# Mutating a nanobody against the thioesterase THEM4

Our target is acyl-coenzyme A thioesterase THEM4, from Mycobacteriales: MAETLRDDGVVFSELSCPRKDEGGRNVAHGGWTAGVLDELVGHTLLLRGEFAVTGTLTVVFHKPVPVEVPLIAETHVLRREGRRVFVSAELRLAETRTILASAEATMVKRPEDHFDRHDKWLAEELKRPAD

Our starting nanobody, numbered sequentially along its chain: QVQLVESGGGLVQPGGSLRLSCVASGFGSRDTFDNWFRQAPGKEREFVAGVFSSDGRTYYADSVKGRFTVSRDDAKNTVYLQMNSLKPEDTGVYYCKRIRLSTGESLWGQGTQVTVSS

Predicted structure:
């Protein structure tokens, strides 16, 4: 599985849904599709040397995503507003380019201590009495 | 000491090959994205290639796909960039970068010069 950062800034990927991620008969589980789209939007920033976490992800399922069939995906940066980066992704059949699913995401650039802050917050949260 | 150190750059004729190494110290390879960038004089730094430690999945800039190969040696905590069929357009300073995906912590190397010229 190889992915490419094209000269126009689009991240292009070739993939397929493995049988183990089947949800309905011969159809990818919706969670697999959403997870792939989330991963791809995050990779879009990593390839630019940026670290960000997903703030929002909206997935639209246009058609059933088949298992074990060649797919392509493309991502684009739509715009930037401060620490927020808006990214779109599309998942298509490789042969016909029929769109199967799409996503829009807000990616939020975070300082390097982001997960340290989460760990501290969780430790304190778990000490709190039940509300 | 926490650092990334690139080596293997040099002067080479068009069509030649070079292998760059990026040796990490004090920054292990668990759950990382390791990549190479390059910067030509007067241009912005651009992505060249990258590899995920978790599954070995690779990314390449379109301009180098088929000519360059990124790889890892976890025992040596080292990332390689094999560059074949080099062109004058590949000239620049090559930097490695490692990002630990679980923390967002990252580090750049100091760079190594690659010059492709007759």
């Amino acid at each position: 599985m190889a992915e490419t950062l094209r000269d126009d800034g689009v991240v292009f990927s070739e993939l397929s849904c493995p049988r183990k991620d089947e949800g309905g008969r011969n159809v990818a589980h919706g969670g697999w599709t959403a997870g792939v789209l989330d991963e791809l939007v995050g990779h879009t920033l990593l390839l630019r040397g940026e670290f960000a976490v997903t703030g929002t992800l909206t997935v639209v399922f246009h058609k059933p995503v088949p298992v074990e069939v060649p797919l392509i995906a493309e991502t684009h940066v739509l715009r930037r507003e401060g620490r927020r980066v808006f990214v779109s992704a599309e998942l298509r059949l490789a042969e016909t380019r029929t769109i199967l699913a799409s996503a829009e995401a807000t990616m939020v650039k975070r300082p390097e201590d982001h997960f340290d802050r989460h760990d501290k917050w969780l430790a304190e949260e778990l000490k709190r009495p039940a509300d | 000491q926490v650092q990334l150190v690139e080596s293997g750059g040099g002067l080479v004729q068009p069509g030649g090959s070079l292998r760059l190494s990026c040796v990490a110290s004090g920054f292990g390879s668990r759950d990382t994205f390791d990549n190479w960038f390059r910067q030509a004089p007067g241009k912005e730094r651009e992505f060249v290639a990258g590899v995920f430690s978790s599954d070995g999945r690779t990314y390449y800039a379109d301009s180098v796909k088929g000519r360059f190969t990124v790889s890892r040696d976890d025992a040596k905590n080292t990332v390689y960039l094999q560059m074949n069929s080099l062109k004058p357009e590949d000239t620049g300073v090559y930097y490695c970068k490692r990002i630990r995906l679980s923390t967002g912590e990252s580090l750049w190397g100091q760079g190594t010069q690659v010059t492709v010229s007759s």

All the structures and outcomes here come from computation, not from measurement.

## 1. Thr103Ile

We begin in the nanobody's CDR3 loop, where Thr103 only grazes the target's Glu112 and Phe115. With isoleucine there, the variant ranks far lower than the starting design, which is our reference until something beats it. No reliable bound structure emerges, so we can only infer that this position prefers a polar side chain.

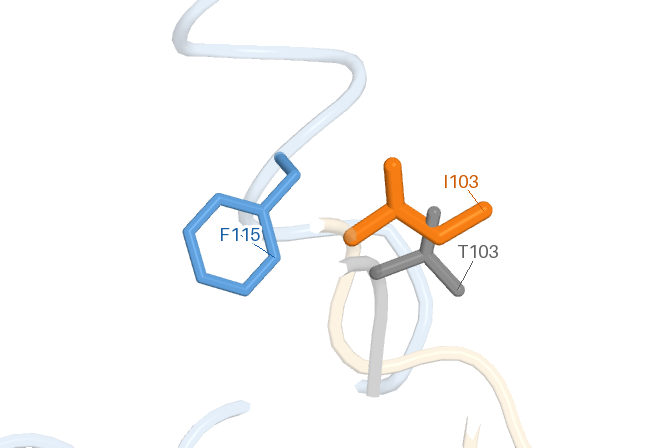
Thr103Ile beside target Phe115, with the old side chain gray, the new one orange and the target blue. These views use one predicted model apiece and draw its polar contacts as dashes; some don't hold up in repeat predictions, and the text doesn't count them.

## 2. Ser102Ala/Thr103Leu/Ser106Leu

Now three CDR3 hydroxyls go at once. Ser102 and Thr103 brush target Phe115, and Ser106 hydrogen-bonds to target Glu112. This variant is predicted to bind far more weakly, and it cannot be placed with confidence. Making the loop greasier may be the problem, though we can't blame any single mutation.

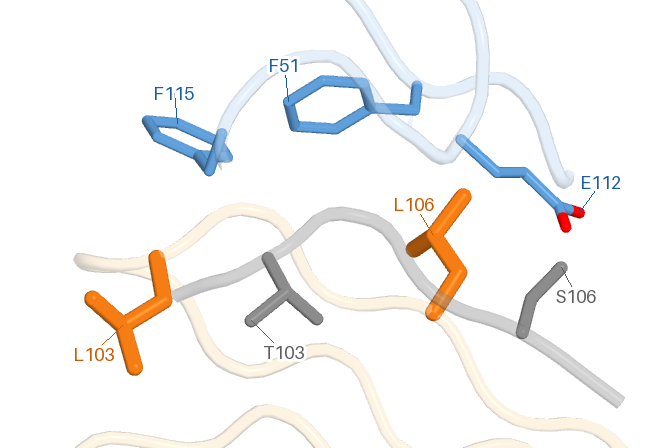
Thr103Leu/Ser106Leu with target Phe51, Glu112 and Phe115.

## 3. Ser106Val

What if only Ser106, the partner of target Glu112, changes? The result is expected to be a much weaker binder, again without a trustworthy complex. Valine's side chain cannot donate a hydrogen bond to a carboxylate, which suggests that the serine's bond matters.

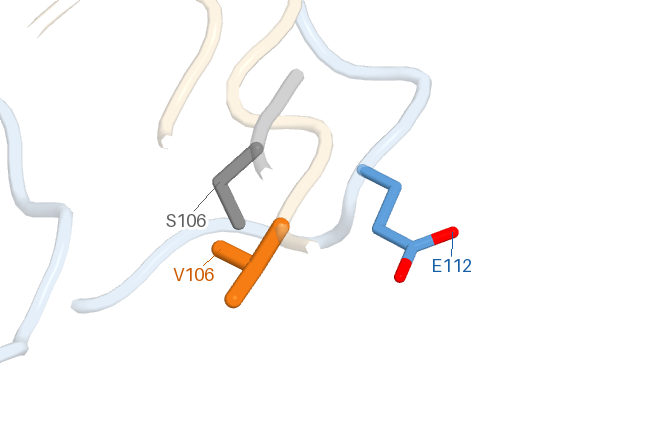
Ser106Val with target Glu112.

## 4. Phe33Ile/Arg57Leu/Ser106Lys

Here all three binding loops change. Phe33 rests on target Leu46 and Leu47, Arg57 touches target Met1 and forms salt bridges with Glu3 and Glu39, and Ser106 bonds to target Glu112. The combination ranks far lower, and its binding geometry is uncertain. Losing the ring, the salt bridges or the hydroxyl could each contribute.

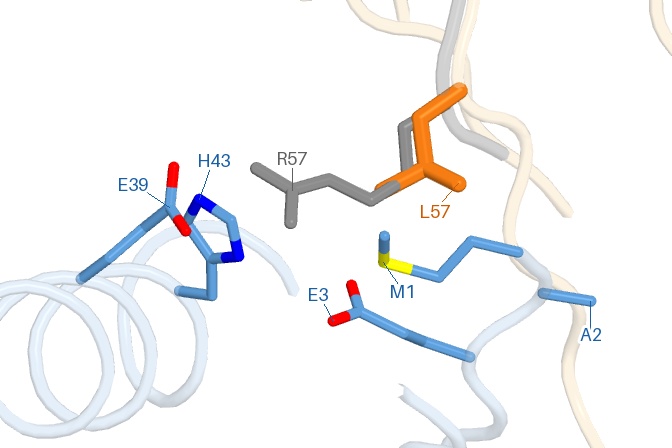
Arg57Leu, laid onto the earlier design's pose, with target Met1, Ala2, Glu3, Glu39 and His43.

## 5. Thr58Ser/Tyr59Trp/Thr103Asp

In CDR2, Tyr59 hydrogen-bonds to target Glu3 and His43 and also lies against Val11 and Leu47. Both threonines make only glancing contact. This variant is predicted to bind more tightly, and it becomes the reference.

Trp59 keeps the tyrosine's packing and its bond to Glu3, but not the bond to His43. Ser58 and Asp103 remain peripheral, while the nanobody's Ile99 gains contact with target Leu46 and Phe51. The larger ring may cover its patch better, but the credit belongs to the three mutations as a set.

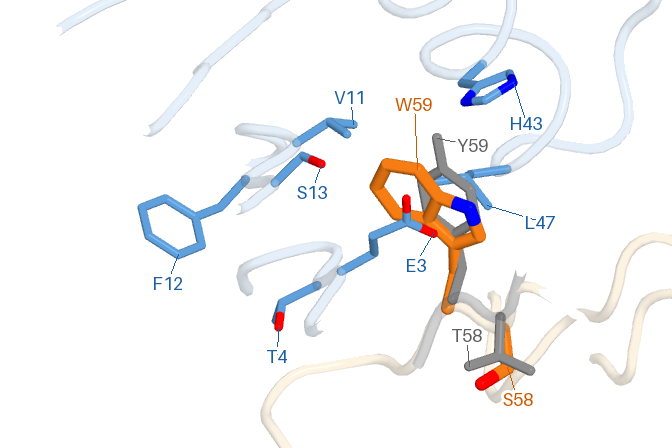
Thr58Ser/Tyr59Trp with target residues including Glu3, Val11, His43 and Leu47.

## 6. Ile99Trp

Let's stay with Ile99, which sits against target Leu46, Gly49 and Phe51. Tryptophan here ranks lower than the reference. It keeps those contacts and reaches target Glu50 as well, but the nanobody's Asn35 loses its hydrogen bond to the Leu46 backbone. The extra bulk probably disturbs a neighboring interaction worth more than the added surface.

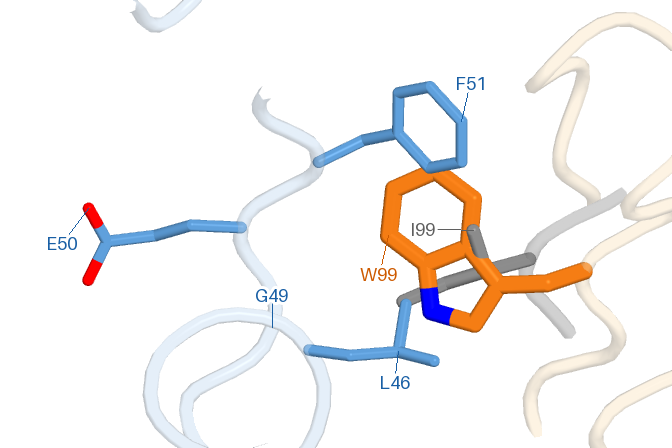
Ile99Trp with target Leu46, Gly49, Glu50 and Phe51.

## 7. Phe52Glu

Phe52 in CDR2 leans on His43 and Leu46 of a target helix. Swap the ring for a carboxylate, and the design is expected to be a stronger binder, so we carry it forward.

Glu52 hydrogen-bonds to His43. Notice the apparent costs: it sits near the like charge of target Glu39, and the nanobody's Trp59 loses contact with target Val11. A polar partner for the histidine seems to outweigh both.

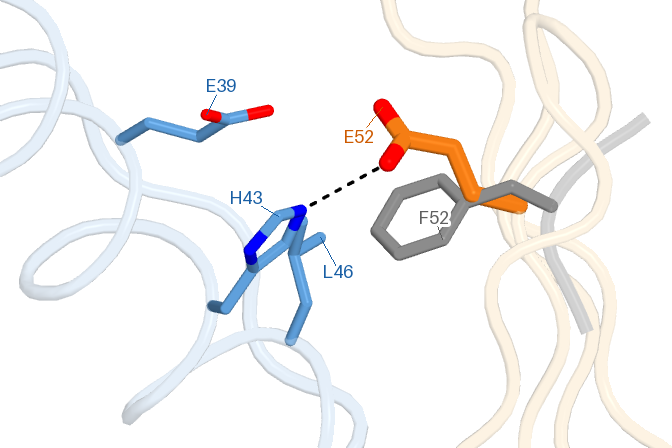
Phe52Glu with target Glu39, His43 and Leu46.

## 8. Asn35Asp

The nanobody's Asn35, remember, bonds to the backbone of target Leu46. Aspartate has nearly the same shape but carries a charge. Predicted binding is far weaker, with no dependable complex to inspect. Most likely the amide donates its hydrogen bond to a backbone carbonyl, something a carboxylate cannot do.

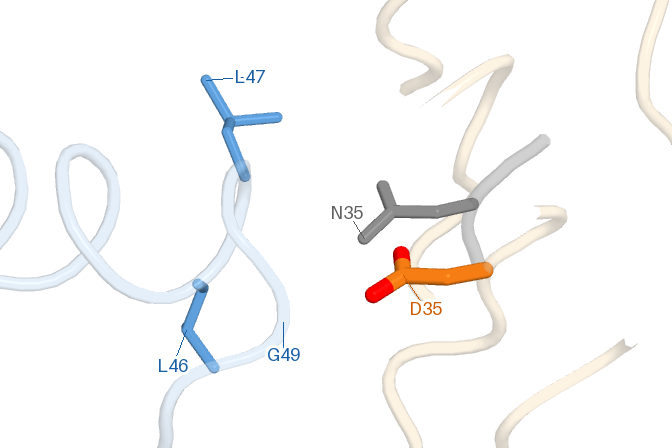
Asn35Asp with target Leu46, Leu47 and Gly49.

## 9. Leu101Ile

Back in CDR3, Leu101 contacts target Leu46, and isoleucine simply moves its branch point. The variant ranks higher and takes over as the reference.

Curiously, Ile101 leaves Leu46 and only skims target Phe51, while the nanobody's Asp103 settles against target Phe115. Perhaps branching nearer the backbone helps the loop sit better; the contacts alone don't explain the gain.

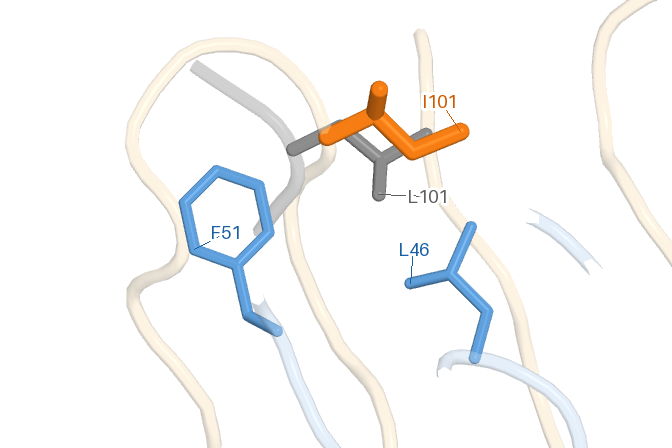
Leu101Ile with target Leu46 and Phe51.

## 10. Ser102Thr

Next door, Ser102 just reaches target Phe115. With threonine, the design ranks about the same, and the reference stays. Thr102 makes the same faint contact, and the nanobody's Ile101 picks up target Leu46. There appears to be room for a methyl group, but little reward for it.

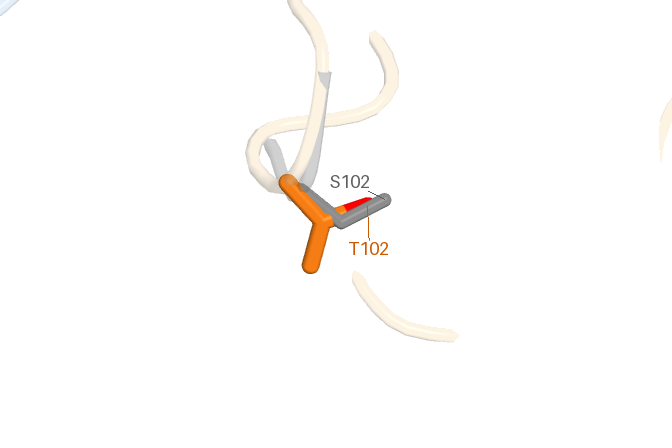
Ser102Thr, with no target residue near enough to be drawn.

## 11. Phe33Gln/Ile101Leu/Gly104Arg

The nanobody's Phe33 now covers target His43, Leu46 and Leu47, while Ile101 and Gly104 lightly touch target Phe51. Changing all three gives what is expected to be a far weaker binder, with no convincing placement on the target. We know leucine at 101 ranked below isoleucine. Losing the aromatic ring or the glycine's flexibility may add to the damage.

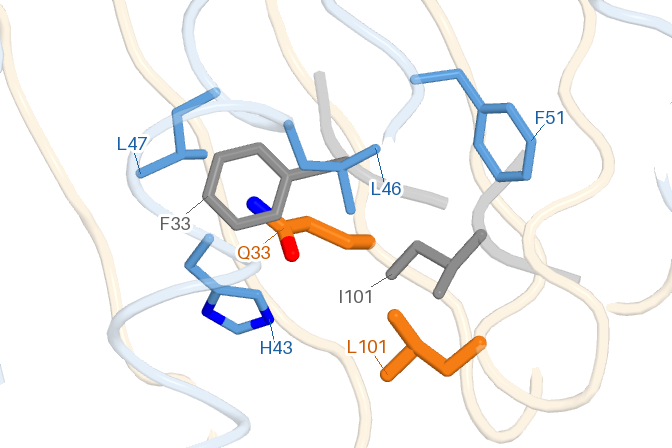
Phe33Gln/Ile101Leu with target His43, Leu46, Leu47 and Phe51.

## 12. Glu52Asp/Ser102Gly/Gly104Ser

This variant shortens Glu52, the partner of target His43, and exchanges Ser102 and Gly104, which graze target Phe115 and Phe51 respectively. It ranks far lower.

Yet Asp52 still bonds to His43, Ser104 lies against Phe115, and Arg57 regains its salt bridge to target Glu39. Against such gains, the nanobody's Phe33, Asn35 and Arg57 lose their respective contacts with target His43, Leu47 and the Glu14 backbone. That pattern suggests a less favorable seating overall, though we can't say which mutation causes it.

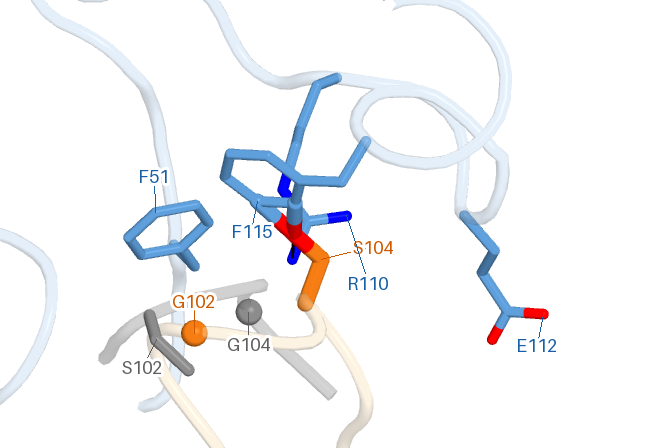
Ser102Gly/Gly104Ser with target Phe51, Arg110, Glu112 and Phe115.

## 13. Lys97Leu

At the base of CDR3, Lys97 lies along target Gly49 and hydrogen-bonds to its backbone. The leucine variant is predicted to bind more weakly. Leu97 still touches Gly49 but cannot make the bond, and the nanobody's Asn35, Arg57 and Trp59 also lose contacts. Backbone carbonyls at the end of a helix are often free to accept hydrogen bonds, so lysine's amine plausibly anchors this spot.

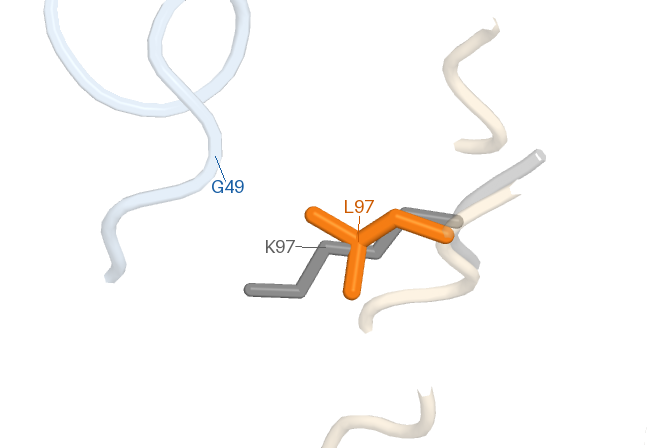
Lys97Leu with target Gly49.

## 14. Asn35Asp

We meet this mutation again, now on the reference carrying Ile101, where Asn35 both bonds to the backbone of target Leu46 and touches Leu47. Once more the variant ranks far lower and yields no reliable complex. Seeing this in two backgrounds strengthens the case for a neutral hydrogen-bond donor here.

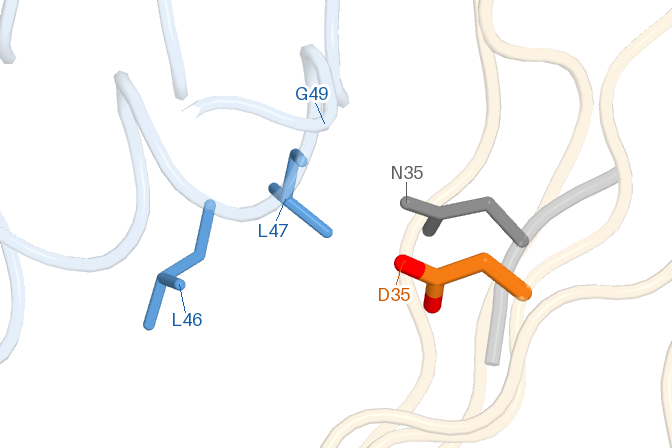
Asn35Asp beside target Leu46, Leu47 and Gly49.

## 15. Asp31Asn/Ser58Leu/Trp59Tyr

On the nanobody, Asp31 has no lasting contact, and Ser58 hardly reaches target Glu3. Trp59 rests on target Glu3, Thr4, His43 and Leu47, and by now hydrogen-bonds to Ser13 and the Phe12 backbone. The variant is expected to be a much weaker binder.

Asn31 stays out of contact, and Leu58 adds backbone bonds to target Met1 and Glu3. Tyr59 bonds to Glu3 and His43 instead of Phe12 and Ser13, and the nanobody's Arg57 lets go of target Glu14. Extra grip on the target's N-terminus may be a poor trade for that strand, although the mutations aren't tested separately.

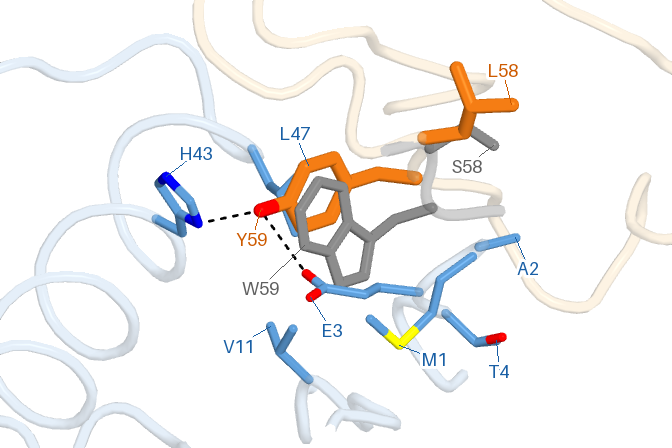
Ser58Leu/Trp59Tyr with target residues including Met1, Ala2, Glu3, His43 and Leu47.

## What this target wants

The best design comes from variant 9 and carries Phe52Glu/Thr58Ser/Tyr59Trp/Leu101Ile/Thr103Asp. It is predicted to bind far more tightly than the start.

Here is its sequence: QVQLVESGGGLVQPGGSLRLSCVASGFGSRDTFDNWFRQAPGKEREFVAGVESSDGRSWYADSVKGRFTVSRDDAKNTVYLQMNSLKPEDTGVYYCKRIRISDGESLWGQGTQVTVSS

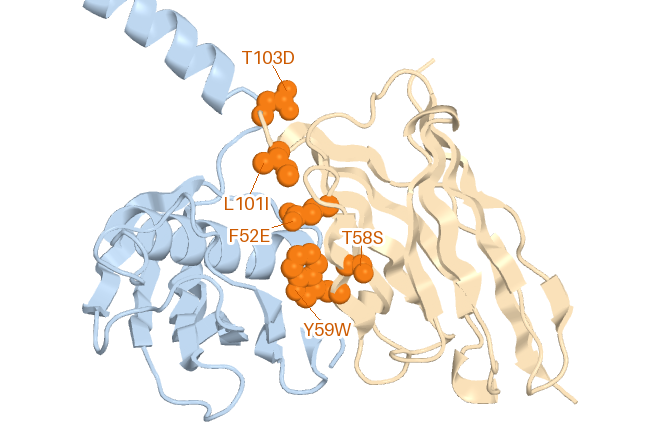
The final complex, with the target pale blue, the nanobody pale orange and the side chains that differ from the start as orange spheres.

So what do the predictions favor? At the center, they favor hydrophobic cover for the target's stretch from His43 to Phe51, supplied by the nanobody's Phe33, Phe37, Phe47, Trp59 and Ile99. Around that go well-placed polar groups: glutamate at 52 for target His43, asparagine at 35 for the Leu46 backbone, and lysine at 97 for the Gly49 backbone. The nanobody's Arg57, Trp59, Tyr60, Asp62 and Lys65 hold the target's N-terminal strands and adjoining loops, though the framework positions go untested.

In CDR3, the predictions favor isoleucine at 101, a polar residue at 103 and, at least in the starting design, serine at 106. They argue against greasy replacements at those last two positions, tryptophan's bulk at 99, and side chains at 35 or 97 that cannot donate a hydrogen bond to the target's backbone.